# Side-chain swaps in a nanobody against a FeoA-like protein

The target is the ferrous iron transporter FeoA-like domain-containing protein from Bacillota.

Target sequence: MSLSEIQIGQEATVRKIDLNLQTMHRLRALGMLEGTKVKVIQKKKNGTLVINLRGTRFALGKQISQNIEVSV

Starting nanobody, numbered sequentially: DVQLVESGGGLVQAGGSLRVSCAASGRTDDIEVNGWFRQAPGKEREFVAAIVWYDDRTYYADSVKGRFTISRDSAKNTVYLQMNSLKPEDTAVYYCAADEIYIRTRYARPSGYSYWGQGTQVTVSS

Backbone model:
Amino acid sequence: MSLSEIQIGQEATVRKIDLNLQTMHRLRALGMLEGTKVKVIQKKKNGTLVINLRGTRFALGKQISQNIEVSV
Amino acid sequence: DVQLVESGGGLVQAGGSLRVSCAASGRTDDIEVNGWFRQAPGKEREFVAAIVWYDDRTYYADSVKGRFTISRDSAKNTVYLQMNSLKPEDTAVYYCAADEIYIRTRYARPSGYSYWGQGTQVTVSS
Repeated sequence: MSLSEIQIGQEATVRKIDLNLQTMHRLRALGMLEGTKVKVIQKKKNGTLVINLRGTRFALGKQISQNIEVSV
Repeated sequence: DVQLVESGGGLVQAGGSLRVSCAASGRTDDIEVNGWFRQAPGKEREFVAAIVWYDDRTYYADSVKGRFTISRDSAKNTVYLQMNSLKPEDTAVYYCAADEIYIRTRYARPSGYSYWGQGTQVTVSS
């Protein structure tokens, strides 16, 4: 399932980042790796997803969040 | 991709005001953060201000806080920097930046932004 499908307040585990190489490397350098846990804090109607990753808040557009595979 | 074009730079006397604009085009729906940076001759590009799209939160460098205001008009896909009480040390090329990812710990770093404009010159004369 994609990160964009996770409910507010749920934690998910990153399985695959299916994005262009530059974006994938950037997310990995920020600590988003396979096995990394992320928690969804907010979801906006326009598709923006606010997450907590290793204590840091990120905001991701739908183009990014739809292409991150996760498990719950 | 996102393209950014700055405008509104020019020559202004110390104590004066100027508003620079950054028009975004392309995949503008993906933008989550905008920033302004500046670079004086012989210096590193430095952070000026940022605005976060999901909650309109703003950040400012200490050197401009209270004098500069960042804002946005989402209908026009445009970000503004209102610069008041200008000083000669504000003289620089001002760069608009944007990114698809807002990262709370990186908004003040050039590495936090993937898209950049060509810059607009602001010159403050004494």

All structures and outcomes here are computed predictions, with no binding measurements behind them.

## Tyrosine 54 to methionine, isoleucine 101 to tyrosine

In the starting nanobody, our first reference, Tyr54 contacts target Lys44, Val50 and Ala59, while Ile101 nestles against target Leu27, Leu60 and Ile64. Against the reference, these swaps compute as negative for binding. The mutant cannot be placed reliably, so contacts offer no explanation.

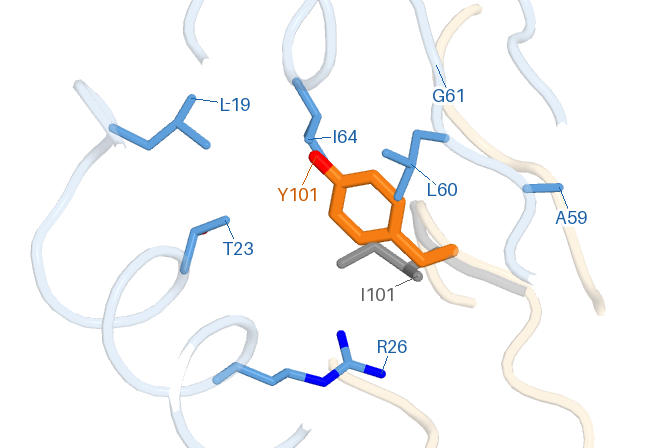
Isoleucine 101 to tyrosine, overlaid on the reference pose near target Leu60 and Ile64 (old side chain gray, new orange, target blue). These views use one predicted model apiece and draw its polar contacts as dashes; the text counts only contacts that most of the models share.

## Glutamate 32 to valine

Glu32, in binder loop CDR1, hydrogen-bonds to target Thr48 and touches Ala59 and Leu60. Should this swap be made, predicted recognition will improve greatly. Val32 rests on target Thr48 and Ala59, probably sparing the cost of burying a charge. Binder Arg27 and Asp30 gain hydrogen bonds to target Gln63, and binder Glu100 to target Gly61, while binder Arg104 loses its own to target Arg57. This mutant becomes the reference.

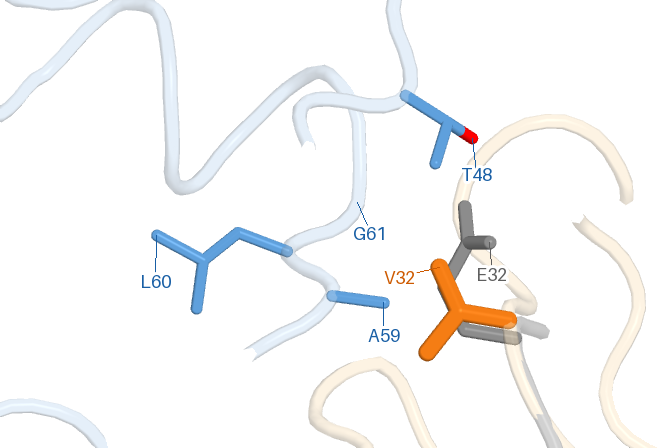
Glutamate 32 to valine, beside target Thr48 and Ala59.

## Aspartate 29 to asparagine

Binder Asp29 grazes target Asn46, Thr48 and Lys62. With asparagine, the complex is expected to form about as readily. Asn29 is similarly peripheral, suggesting the charge contributes little in this reference.

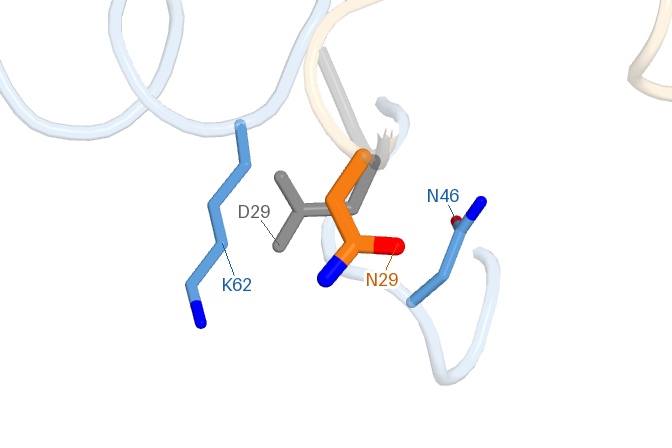
Aspartate 29 to asparagine, near target Asn46 and Lys62.

## Arginine 27 to histidine

Binder Arg27 hydrogen-bonds to target Gln63. The histidine mutant is predicted to bind about as tightly as the reference. His27 makes no lasting contact, so that bond seems dispensable.

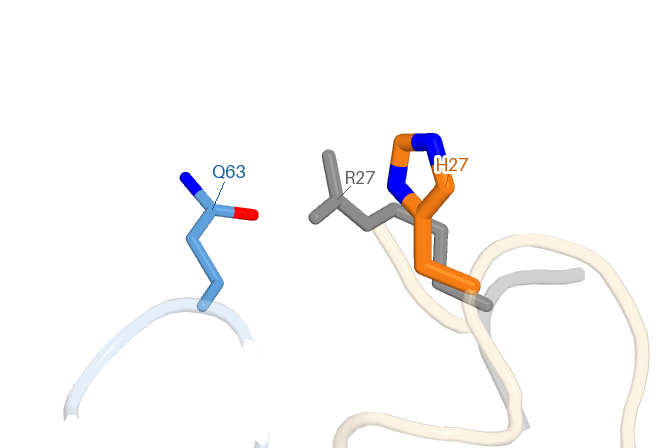
Arginine 27 to histidine, with target Gln63.

## Isoleucine 103 to tryptophan

Ile103, in the binder's CDR3, lies against target Leu30, Thr56 and Phe58. As modelled, this mutant binds more weakly than the reference. Trp103 keeps the same neighbours, but its bulky rings may fit them less comfortably.

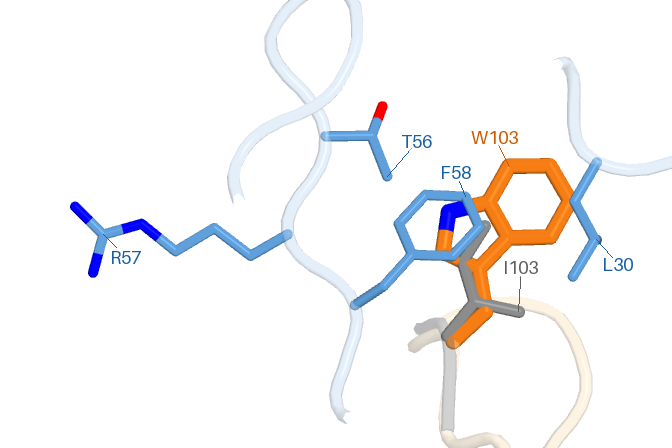
Isoleucine 103 to tryptophan, among target Leu30, Thr56 and Phe58.

## Aspartate 30 to serine, isoleucine 103 to glycine

Binder Asp30 hydrogen-bonds to target Gln63's backbone, and Ile103 covers the target's Leu30 patch. With both swaps in place, predicted binding stays level. Ser30 bonds to the backbone of target Lys62 and Gln63, while Gly103 nearly loses touch. A gain may offset a loss, or neither may matter much.

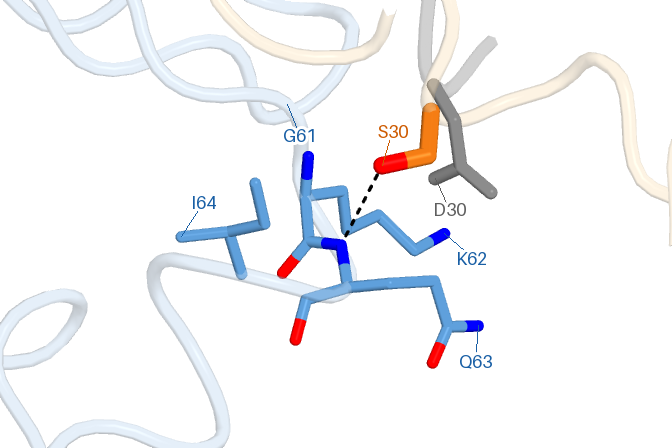
Aspartate 30 to serine, beside target Lys62 and Gln63.

## Isoleucine 103 to alanine, serine 114 to glutamine

Binder Ile103 sits on that same patch, and Ser114 hydrogen-bonds to target Arg26. The computed outcome is positive for binding, making this the reference. Ala103 still reaches target Leu30 and Phe58, while Gln114 only brushes target Gln22 and Arg26. A methyl group apparently suffices at 103, though neither swap can be credited alone.

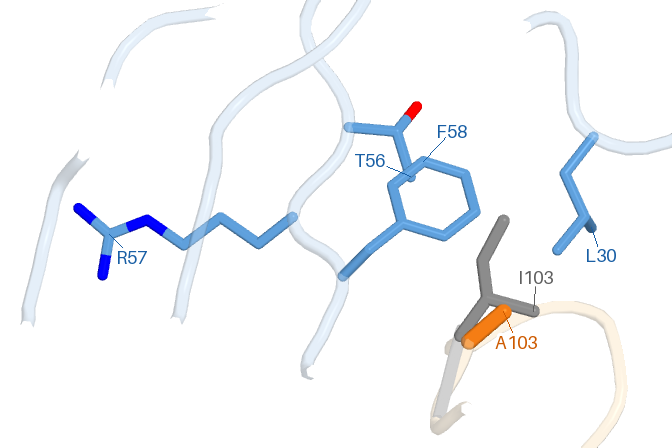
Isoleucine 103 to alanine, with target Leu30 and Phe58.

## Arginine 106 to tyrosine

Binder Arg106 leans on target Leu30. Should tyrosine replace it, recognition is predicted to deteriorate. Tyr106 touches the same leucine, so the contacts leave the decline unexplained.

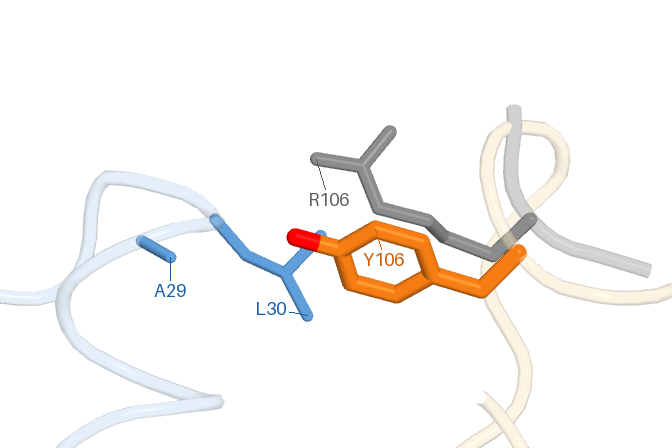
Arginine 106 to tyrosine, near target Ala29 and Leu30.

## Tyrosine 54 to tryptophan, isoleucine 101 to leucine

Binder Tyr54 contacts target Lys44, Val50 and Ala59; Ile101 meets target Arg26, Leu27, Leu60 and Ile64. After both swaps, the modelled complex forms far less readily. Trp54 trades target Ala59 for Gln42, and Leu101 trades target Leu60 and Ile64 for Leu30. Both remain hydrophobic, suggesting that shape matters at one or both sites.

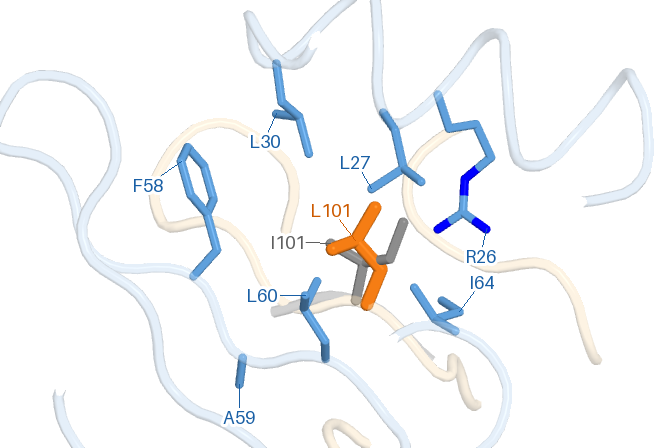
Isoleucine 101 to leucine, among target Leu27, Leu30, Leu60 and Ile64.

## Arginine 106 to glutamine

The reference still has Arg106 against target Leu30. The glutamine mutant is expected to bind about as tightly. Gln106 keeps that contact and hydrogen-bonds to target Arg26, while binder Ile101 loses target Ile64. Position 106 may prefer flexible polar chains to a rigid ring.

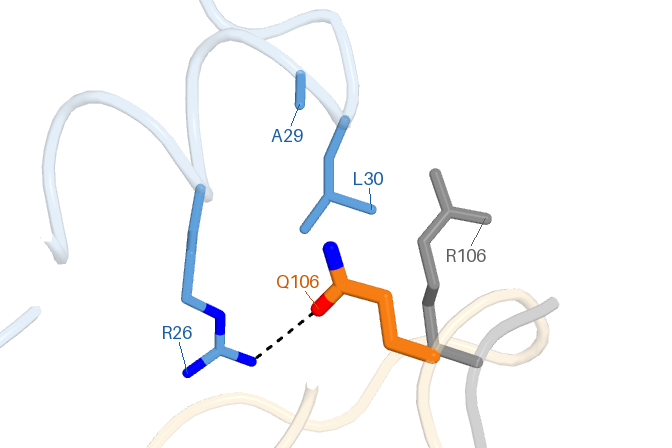
Arginine 106 to glutamine, beside target Arg26 and Leu30.

## Tyrosine 102 to serine, glycine 112 to arginine

Binder Tyr102 lies against target Ala59, their backbones hydrogen-bonded, and Gly112 skims target Arg26. This mutant is predicted to bind far more weakly than the reference. Ser102 keeps the backbone bond but loses the packing, and Arg112's backbone bonds to target Arg26. Losing the ring or bringing positive charges together could each be costly.

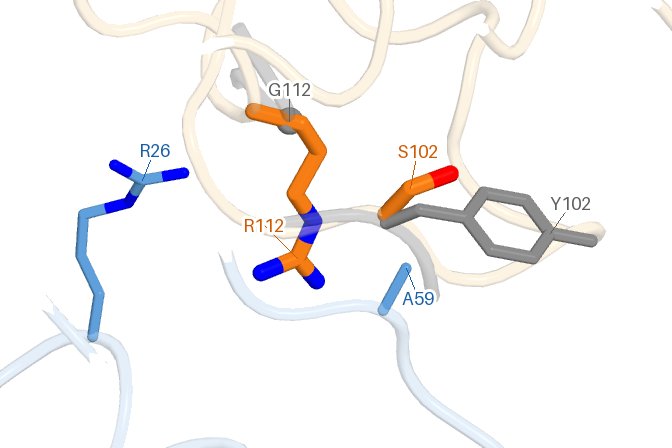
Tyrosine 102 to serine and glycine 112 to arginine, with target Ala59 and Arg26.

## Aspartate 99 to leucine

Binder Asp99 forms a salt bridge with target Arg26. With leucine in place, computed binding falls steeply. Leu99 finds no steady partner, and binder Tyr54 loses much of its usual grip. The charge pair probably anchors the wider interface.

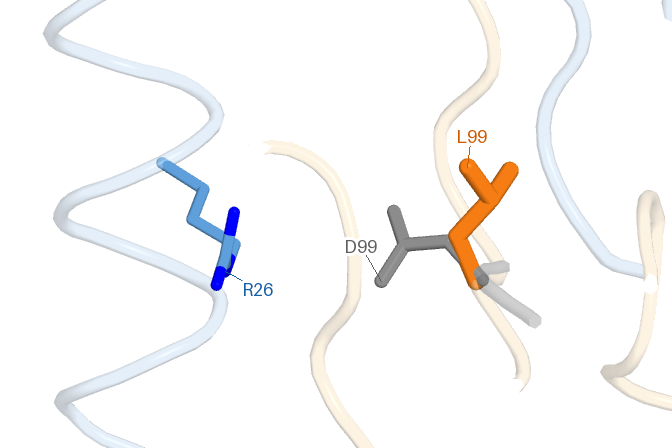
Aspartate 99 to leucine, with target Arg26.

## Aspartate 30 to glycine, glutamate 100 to tyrosine

Binder Asp30 and Glu100 hydrogen-bond to the backbone of target Gln63 and Gly61, respectively. Together the swaps compute as positive for binding, and both enter the reference. Tyr100 keeps its backbone bond and adds packing against target Gln63 and Ile64. Gly30 hardly touches the target, but binder Asp29 now salt-bridges target Lys62 and hydrogen-bonds to Gln63. The ring, a more pliable loop, or both may help.

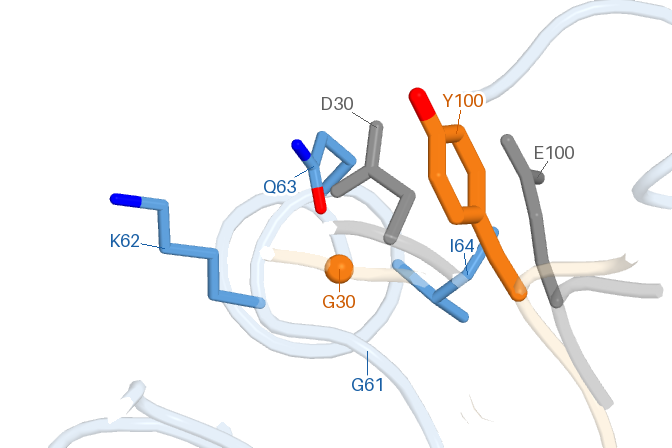
Glutamate 100 to tyrosine and aspartate 30 to glycine, along target Gly61 to Ile64.

## Arginine 27 to lysine, aspartate 99 to arginine

Binder Arg27 now just grazes target Gln63, while Asp99 still pairs with target Arg26. Should both swaps be made, predicted recognition will deteriorate sharply. No trustworthy pose emerges, but losing the salt bridge is a likely cause, consistent with the Leu99 mutant.

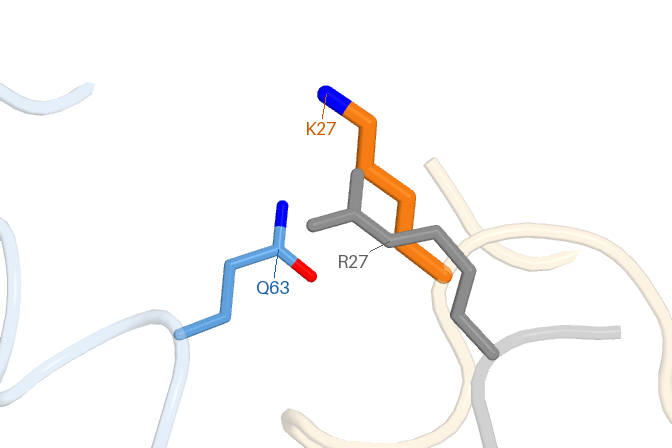
Arginine 27 to lysine, with target Gln63.

## Tyrosine 102 to methionine

Binder Tyr102 holds target Ala59 through packing and backbone pairing. With methionine, the complex is expected to form far less readily. Met102 retains only the backbone bond, so this single swap suggests that the tyrosine side chain itself matters.

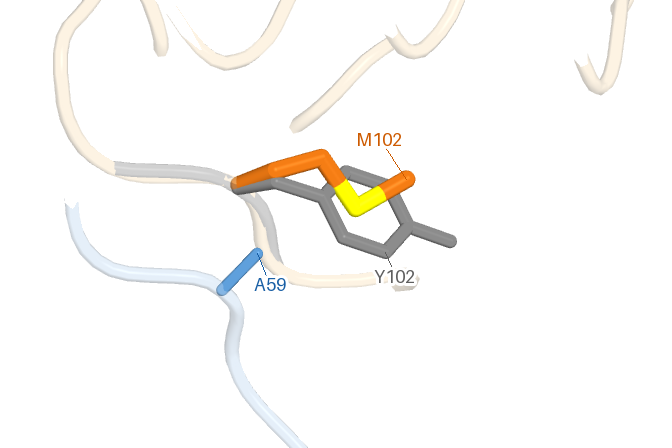
Tyrosine 102 to methionine, beside target Ala59.

## Arginine 104 to proline

Binder Arg104 has no persistent target contact in the reference. The proline mutant is predicted to bind more tightly and becomes the reference. Pro104 settles against target Thr56 and Phe58. Its ring plausibly adds nonpolar contact while stiffening the loop.

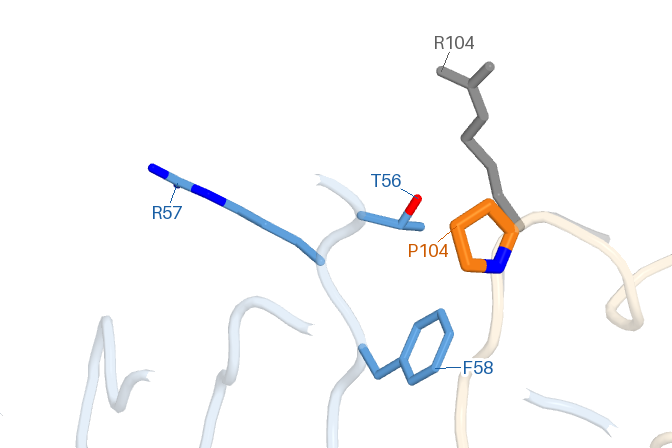
Arginine 104 to proline, near target Thr56 and Phe58.

## Threonine 105 to tryptophan

Binder Thr105 scarcely reaches target Leu30. As modelled, this mutant binds more weakly than the reference. Trp105 does press against that leucine, so its bulk may carry a cost that the contacts do not reveal.

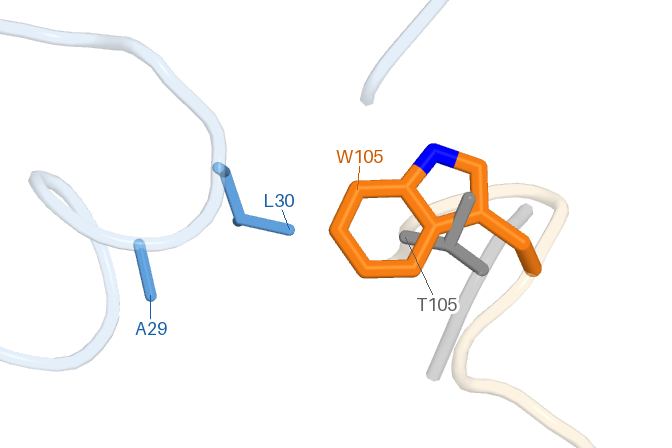
Threonine 105 to tryptophan, beside target Ala29 and Leu30.

## Tyrosine 113 to glutamine

Binder Tyr113 only brushes target Arg26. With glutamine in place, predicted binding falls sharply. Gln113 has no stable contact, and binder Pro104 and Arg106 lose their packing on the target. The tyrosine may brace CDR3 from within the nanobody.

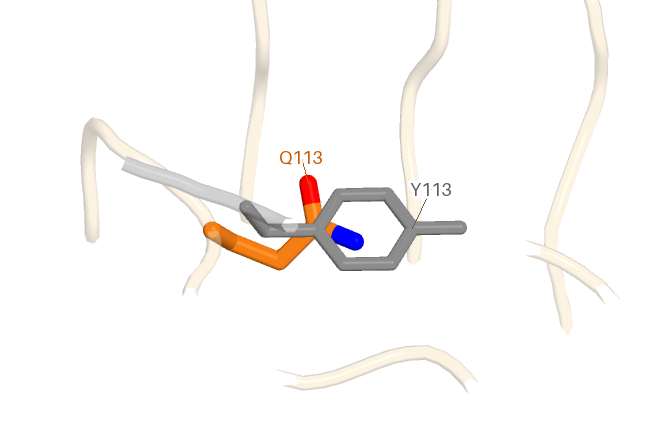
Tyrosine 113 to glutamine, with no target residue close enough to draw.

## Glycine 30 to alanine, tyrosine 102 to leucine

Binder Gly30 skims target Gly61 to Gln63, and Tyr102 rests on target Ala59. The computed outcome is strongly negative for binding. Ala30 stays marginal and Leu102 keeps both backbone bond and packing, but binder Val32, Ile101 and Arg106 each lose contacts. Merely touching target Ala59 may not replace tyrosine's ring, though Ala30 could share responsibility.

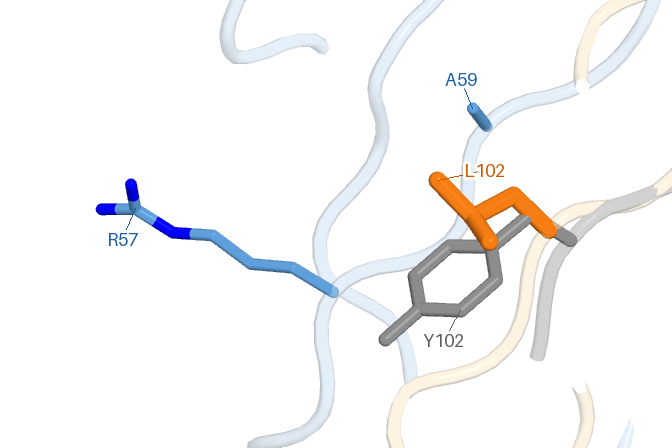
Tyrosine 102 to leucine, near target Arg57 and Ala59.

## What this target wants from a binder

The best design is the Pro104 mutant, which also carries Gly30, Val32, Tyr100, Ala103 and Gln114. It is predicted to bind far better than the start, with a confidently modelled interface.

Final sequence: DVQLVESGGGLVQAGGSLRVSCAASGRTDGIVVNGWFRQAPGKEREFVAAIVWYDDRTYYADSVKGRFTISRDSAKNTVYLQMNSLKPEDTAVYYCAADYIYAPTRYARPSGYQYWGQGTQVTVSS

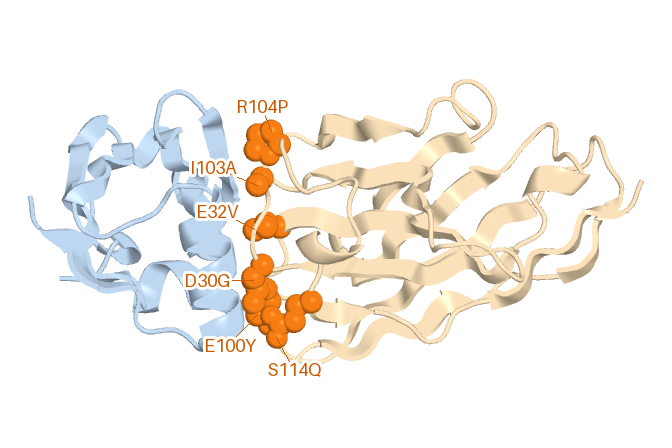
The final complex, with the target pale blue, the binder pale orange and changed side chains as orange spheres.

The predictions favor an interface carried by CDR3. Binder Asp99 supplies a negative charge for target Arg26, and Ile101 fits the hydrophobic patch of target Leu27, Leu60 and Ile64. Binder Tyr100 and Tyr102 pair their backbones with target Gly61 and Ala59 while adding packing. Compact, nonpolar Ala103 and Pro104 suit the surface around target Phe58.

Elsewhere they favor a small hydrophobic residue at binder position 32 and keeping Tyr113, apparently as internal support. Binder Tyr54 remains against target Val50 and Ala59, though it is never swapped alone, and binder Asp29 pairs with target Lys62 at the edge.

They argue against removing the acid at binder position 99, replacing tyrosine at 102 or 113, and putting bulky aromatics at 103, 105 or 106.